The target was a bacteriocin immunity protein from Photorhabdus: MIEFTQVQIDKFNKLEKDEFIEKMKNQILSEHADLVPEHESLSHRLKAAYDYLLELNFQEQNMLQSYLYLVAFNPNFQYASSIKSALESPGQKPEQQFKDCLSIAKNKMNRRR

The starting nanobody, numbered sequentially along its chain, was: ELQLVESGGGLVQAGGSLTVSCAASGDTRFMMSEGWSRQAPGKERELVAEINIGDVEYYADTVKGRFTISRDNAKNTLYLQMNSLKPEDTAMYYCAAHAISEGGKYTGHWGQGTQVTVSG

Here is the predicted structure of the unmutated complex.
Amino acid sequence: MIEFTQVQIDKFNKLEKDEFIEKMKNQILSEHADLVPEHESLSHRLKAAYDYLLELNFQEQNMLQSYLYLVAFNPNFQYASSIKSALESPGQKPEQQFKDCLSIAKNKMNRRR
Amino acid sequence: ELQLVESGGGLVQAGGSLTVSCAASGDTRFMMSEGWSRQAPGKERELVAEINIGDVEYYADTVKGRFTISRDNAKNTLYLQMNSLKPEDTAMYYCAAHAISEGGKYTGHWGQGTQVTVSG
Repeated sequence: MIEFTQVQIDKFNKLEKDEFIEKMKNQILSEHADLVPEHESLSHRLKAAYDYLLELNFQEQNMLQSYLYLVAFNPNFQYASSIKSALESPGQKPEQQFKDCLSIAKNKMNRRR
Repeated sequence: ELQLVESGGGLVQAGGSLTVSCAASGDTRFMMSEGWSRQAPGKERELVAEINIGDVEYYADTVKGRFTISRDNAKNTLYLQMNSLKPEDTAMYYCAAHAISEGGKYTGHWGQGTQVTVSG
């Protein structure tokens, strides 16, 4: 019986990731191409963002998609220290921190302080 | 049914300044980002500036250092301050908003535009 090596397993994971990123890119561009800056860097930005989210253990598809849309529409989003600080807060789950960021943004848009 | 209405466009001399505004009304709960795009005759629409959650700003290279995006949350109004205007900045300027629901569905919203004409 031939077992998969770590190199072979890593290659399968890379292929699945590349397929997902290509699908996301195609979806974003088919629906919103005129809202996406710097098209030539889009695949790279989405891939870097996806790797970051996997490292942070994001599991919900809707949160993955929301983050990737934000990165697609703003190349500076992923590198903003305010965003990274929120997601990497010690003792907190990064995905829940992102959900909280979305809730705060929605509240700012809907009301006066 | 998010609605966006631009205002403040007009004719300005090269080197001058102008502020355009975008008032948002309706269901703004899912707005994640807002921005300005522009389209000159015979050109494709270009994203000019954007501000999103965390107040993270984006500017196209053609306007960096000259344009500033800002938002007044109390008035639900987005601003684009345009300084050192050039004839190349002549375009219809559209306010845009990006809404992302809890299900991850993306919707884009546009105003009808305000004309900025830079003579010179």

Every structure and every change in binding described here was predicted by computer, not measured.

## Step 1: V56L and H98L

Together, V56L in CDR2 and H98L in CDR3 made a far poorer predicted binder. V56 had rested against the target's N76, F77 and A80, with a backbone hydrogen bond to N74, while H98 had touched the target's L35. The variant could not be placed reliably, so the cause stayed unclear.

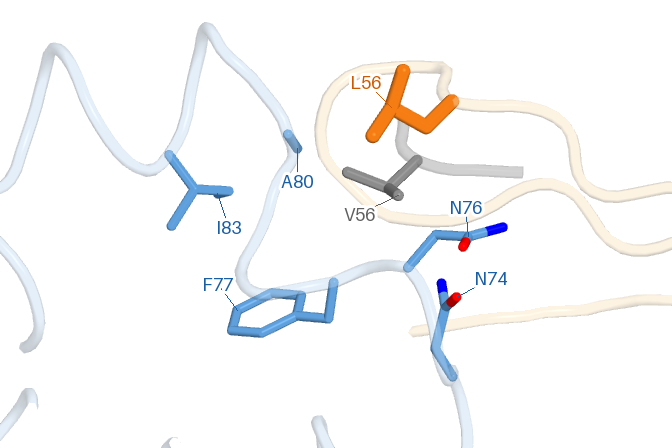
V56L is shown by target residues N74, N76, F77 and A80, with the old side chain gray, the new one orange and the target's residues blue. Only one of the repeated predictions is pictured each time, with dashes for its possible hydrogen bonds; some don't hold up in repeat predictions, and the text doesn't count them.

## Step 2: R29K, V56Y and G108K

Predicted binding was reduced when the starting design received R29K, V56Y and G108K. R29 had lain against the target's N110, and G108 had grazed its H32. No trustworthy pose emerged, so crowding by the larger side chains at 56 and 108 was only a possibility.

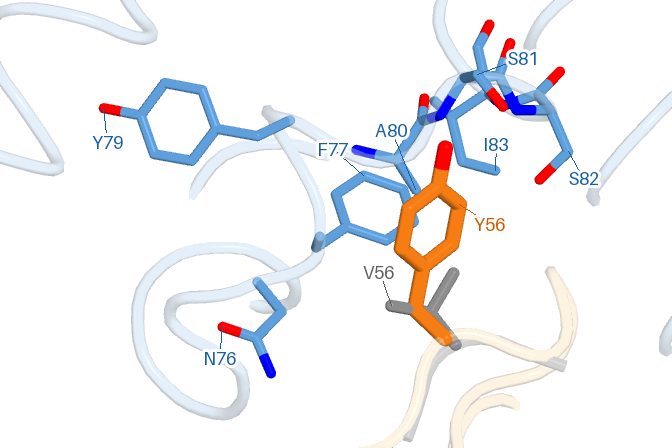
V56Y is laid onto the earlier pose, near target residues N76, F77 and A80.

## Step 3: Y58D

Y58D alone was predicted to diminish binding. The tyrosine had leaned on the target's P37 and P75, and aromatic rings often pair well with prolines. A short, charged aspartate probably could not cover that surface, although its own position was uncertain.

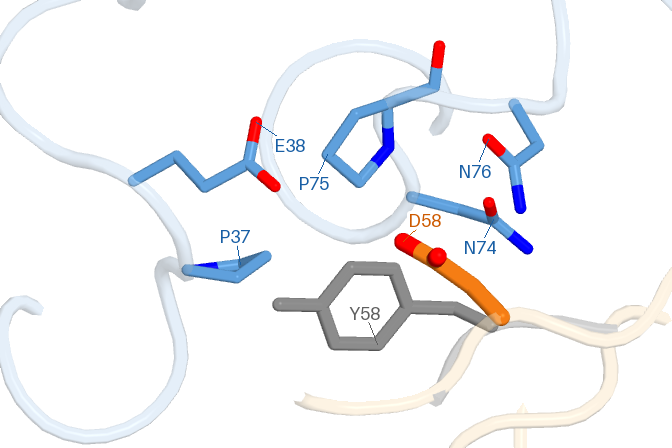
Y58D is overlaid on the earlier pose beside target residues P37, E38 and P75.

## Step 4: G54A and E102L

With G54A and E102L, predicted binding was sharply reduced. G54 had only skimmed the target's S82 and I83, and E102 had no consistent partner. Those sparse contacts did not explain the loss, and the variant gave no dependable pose.

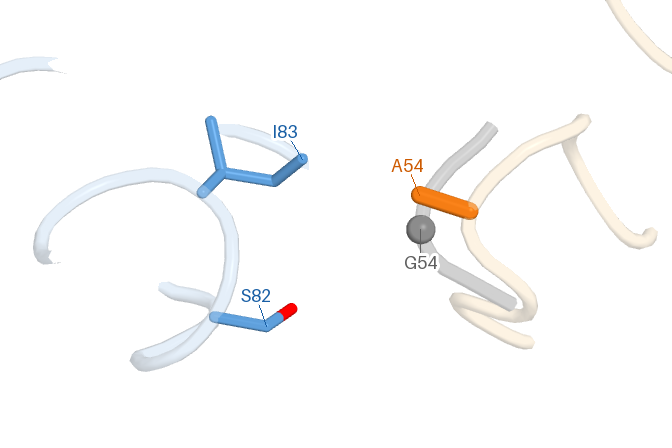
G54A is placed on the earlier pose next to target residues S82 and I83.

## Step 5: R29L and Y58R

The pair R29L and Y58R gave a much poorer predicted binder. It replaced both the arginine by the target's N110 and the ring against its P37 and P75. The new arrangement was uncertain, and neither mutation could be singled out.

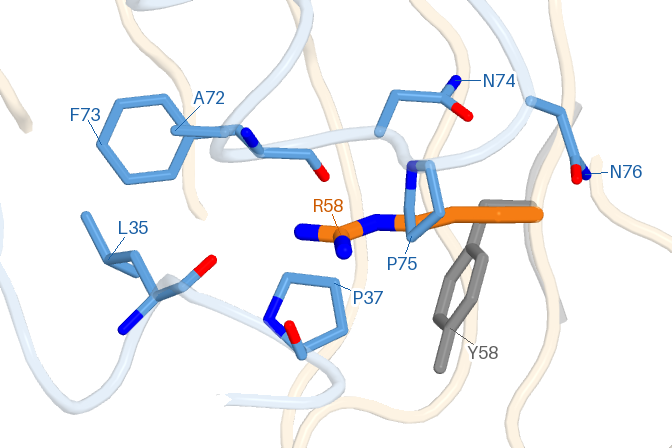
Y58R is superimposed on the earlier pose, with target residues P37, F73 and P75.

## Step 6: N52W and H98W

N52W and H98W were predicted to diminish binding greatly. N52 had sat against the target's L70, and H98 against its L35. Tryptophan may have been too bulky at either site, though no reliable pose confirmed it. The starting nanobody remained the best design so far.

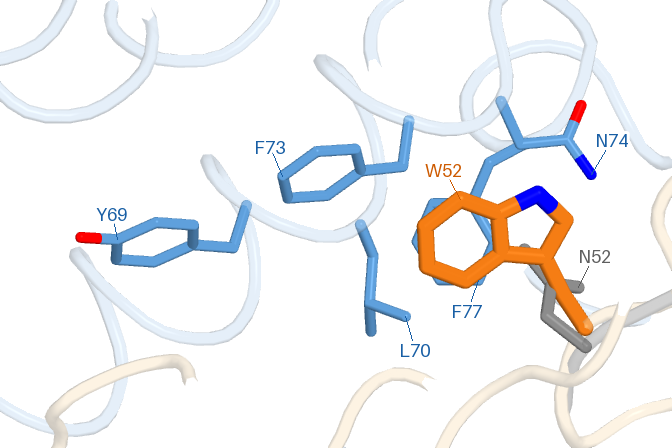
N52W is laid onto the earlier pose among target residues Y69, L70 and F73.

## Step 7: R29S, M31I and G54F

Combining R29S and M31I in CDR1 with G54F in CDR2 produced a far better predicted binder. Where glycine had offered no side chain, F54 reached into a hydrophobic pocket formed by the target's helical residues L70, F77, I83, F98, C101, L102 and A105. The binder's neighbouring I53 gave up L70 and F77.

I31 kept methionine's contact with the target's M109, S29 touched only lightly, and framework R45 gained a salt bridge to the target's D34. Burying the ring was the likeliest explanation, but this step did not isolate it. All three mutations were carried forward.

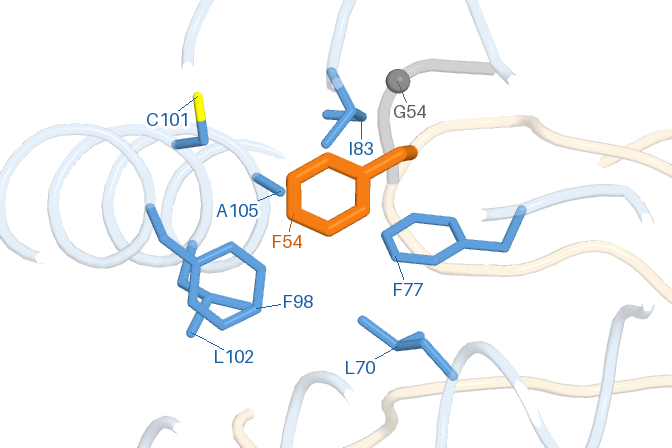
G54F is shown among target residues L70, F77, I83, F98, C101, L102 and A105.

## Step 8: E50F and F54V

Against that new best design, E50F with F54V reduced predicted binding. Valine still reached the target's F77, I83 and C101, but not L70, F98, L102 or A105, suggesting an underfilled pocket. F50 lost glutamate's contact with the target's F73, and the salt bridge to its D34 also went. Either mutation could have contributed.

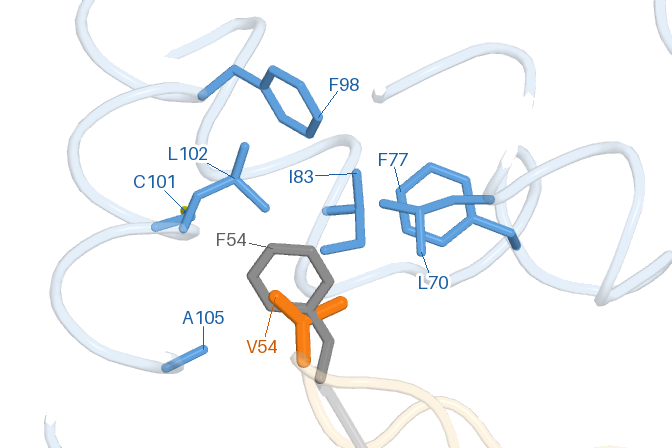
F54V is shown with target residues including F77, I83, F98 and C101.

## Step 9: H98V

On its own, H98V improved predicted binding. Valine met the same target residues as histidine had in the best design so far, H32, L35 and F73, so its partners alone did not explain the gain. A compact, nonpolar side chain may have suited this largely hydrophobic patch better. Elsewhere, the binder's F30 regained contact with the target's K106, and binder S33 met target F73. The mutation was kept.

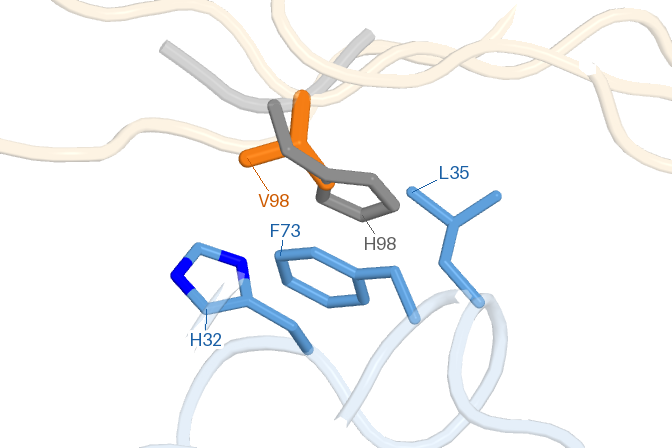
H98V appears beside target residues H32, L35 and F73.

## Step 10: I31P, F54Y and A97R

The variant with I31P, F54Y and A97R was a far poorer predicted binder. Y54 stayed in the pocket and hydrogen bonded to the backbone of the target's L102, but lost F98 and A105. Burying a hydroxyl may have cost more than that bond returned. P31 still touched the target's M109, and R97, like alanine, merely brushed its L35, yet loop strain or added charge could also have mattered.

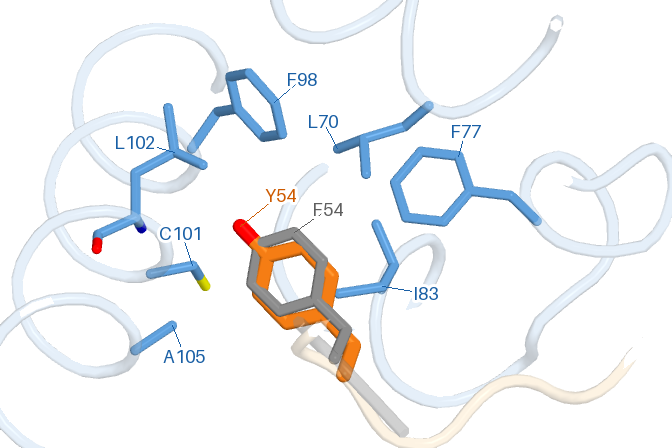
F54Y is drawn with target residues including F98, L102 and A105.

## Step 11: I31H, M32I and N52S

I31H, M32I and N52S left predicted binding essentially unchanged. H31 retained the target's M109, residue 32 moved from the target's L70 to Y69 and F73, and S52 only grazed the L70 that asparagine had pressed against. These sites seemed tolerant, unless their effects cancelled. None of the mutations was kept.

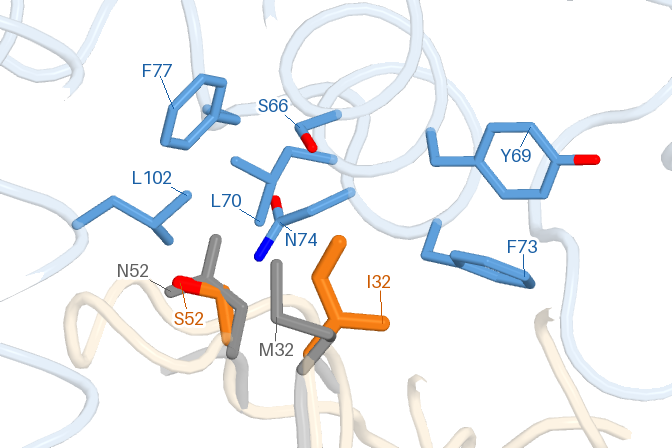
M32I and N52S are shown near target residues Y69, L70, F73 and N74.

## Step 12: F30H

F30H made little difference to predicted binding. Phenylalanine had lain along the target's K106 and N110, whereas histidine found no lasting contact. That ring apparently contributed little, despite touching the target. The best design so far retained F30.

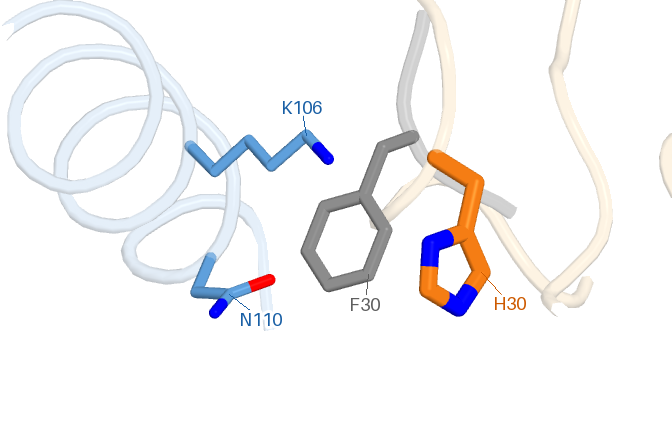
F30H is shown with target residues K106 and N110.

## Step 13: G26S and Y58N

A poorer predicted binder came from G26S with Y58N. Residue 26 lost its backbone hydrogen bond to the target's R113, while N58 held the target's P75 but no longer reached P37. This echoed the shortening in Y58D, though G26S may have shared the cost.

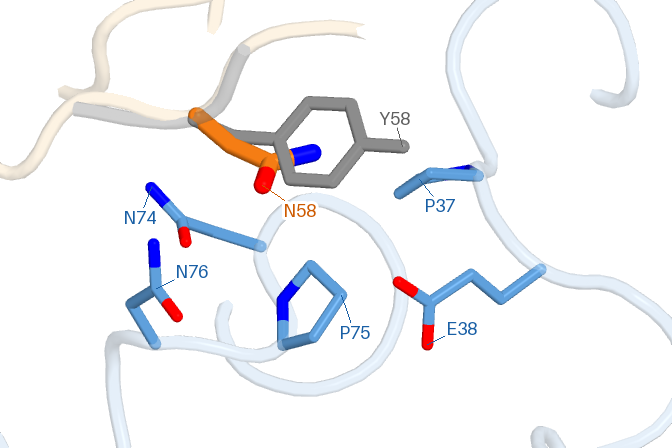
Y58N appears alongside target residues P37, E38 and P75.

## Step 14: F54M, E57S and Y106F

Predicted binding was greatly reduced by F54M, E57S and Y106F. The nanobody shifted, leaving M54 only glancing off the target's I83 and C101. Residue 57 lost its backbone hydrogen bond to the target's N76, and F106 kept the target's Y69 but lost the bond to S66. Flexible methionine may have been a poor substitute for a flat ring, although its effect was not separated from the others.

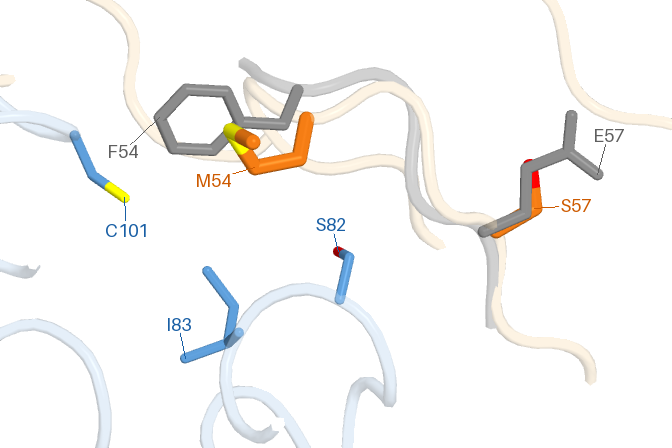
F54M and E57S are shown with the old binder laid onto the new pose, near target residues S82, I83 and C101.

## Step 15: V56I, E57T and Y58R

With V56I, E57T and Y58R, predicted binding stayed about level. Backbone hydrogen bonds to the target's N74 and N76 survived the new side chains. R58 spanned the target's P37 and P75, as tyrosine had, and added a salt bridge to E38 without a net gain for the variant. Arginine was thus tolerated here, despite the outcome of step 5, but the set was not adopted.

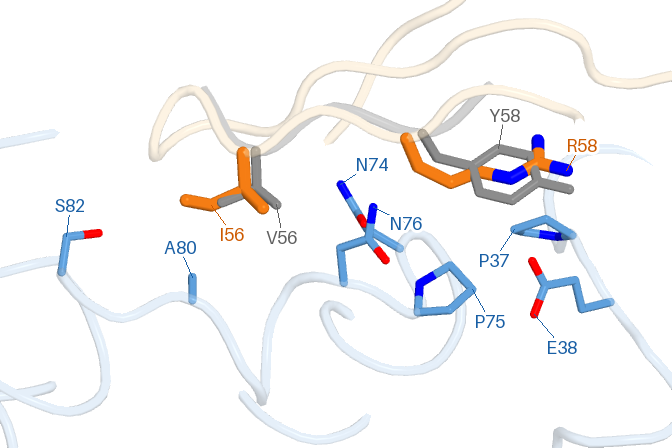
V56I and Y58R are drawn with target residues P37, E38, N74, P75 and N76.

## Step 16: G26D, N52T and F54N

G26D, N52T and F54N were predicted to diminish binding severely. G26 had bonded to the target's R113, N52 had touched its L70, and F54 had filled its pocket. No credible pose remained. A small polar amide would be expected to suit that oily cavity badly, but all three mutations were suspects.

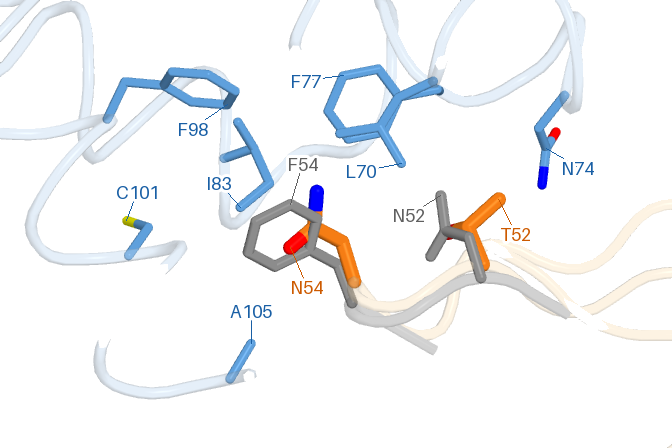
F54N and N52T are overlaid on the earlier pose among target residues L70, F77, I83 and F98.

## Step 17: F30N and Y106F

F30N with Y106F was a comparable predicted binder and was not carried forward. N30 scarcely reached the target's K106. F106 lost the hydrogen bond to the target's S66 but stayed against Y69 and gained a backbone bond to H32. The hydroxyl therefore looked dispensable, pointing toward F54M or E57S as the trouble in step 14.

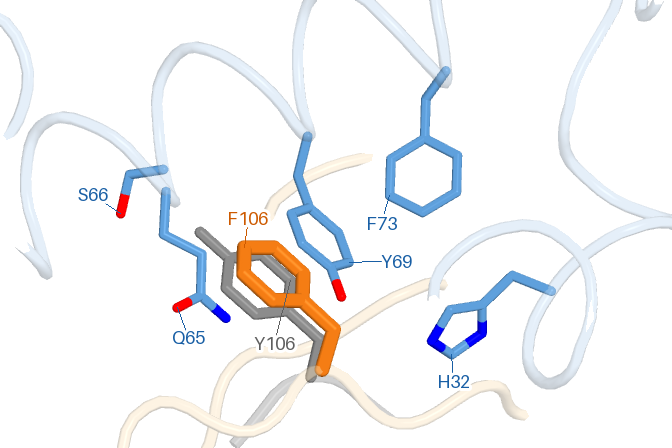
Y106F is shown beside target residues H32, S66 and Y69.

## Step 18: T28S and M32L

T28S and M32L, both in CDR1, were predicted to boost binding. Leucine kept methionine's contact with the target's L70 and added Y69, while S28 lost threonine's faint touch on the target's R113. The binder's Y106 gained a hydrogen bond to the backbone of target S66, and the backbone bond to target N74 passed from binder V56 to E57. A snugger fit of leucine against the helix was plausible but not isolated. Both mutations were kept.

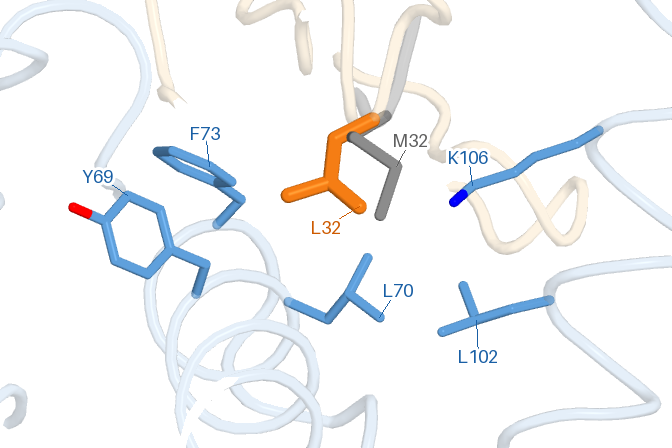
M32L appears with target residues Y69, L70 and F73.

## The resulting design

The best design overall, a far better predicted binder than the start, carried T28S, R29S, M31I, M32L, G54F and H98V: ELQLVESGGGLVQAGGSLTVSCAASGDSSFILSEGWSRQAPGKERELVAEINIFDVEYYADTVKGRFTISRDNAKNTLYLQMNSLKPEDTAMYYCAAVAISEGGKYTGHWGQGTQVTVSG

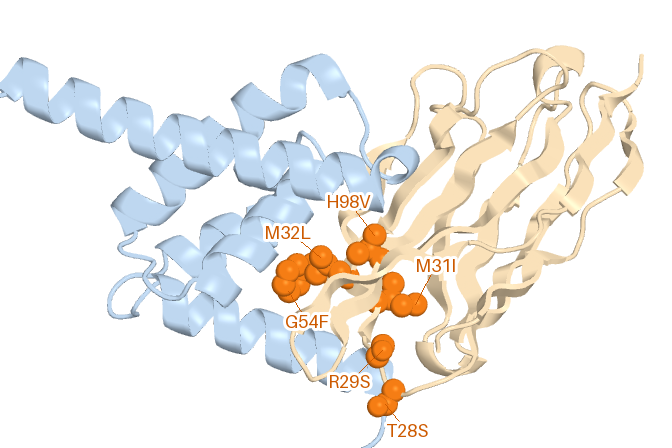
The whole final complex is shown with the target pale blue, the binder pale orange and the side chains that differ from the start as orange spheres.

Above all, the predictions favored phenylalanine at binder position 54, filling the hydrophobic pocket around the target's F77, I83, F98 and L102. They also favored compact valine at 98, against the target's H32 and F73, and probably leucine at 32, against its Y69 and L70.

Around that core, they preferred a side chain at binder position 58 long enough to span the target's P37 and P75. Backbone hydrogen bonding from 56 or 57, an aromatic ring at 106 and the salt bridge from framework R45 completed the modelled interface, while position 30 was forgiving.

What the predictions disfavored were variants with smaller, more flexible or more polar replacements for F54, short side chains at 58, or tryptophans at 52 and 98. Most of those warnings came from combined mutations, so they were less certain for any single position.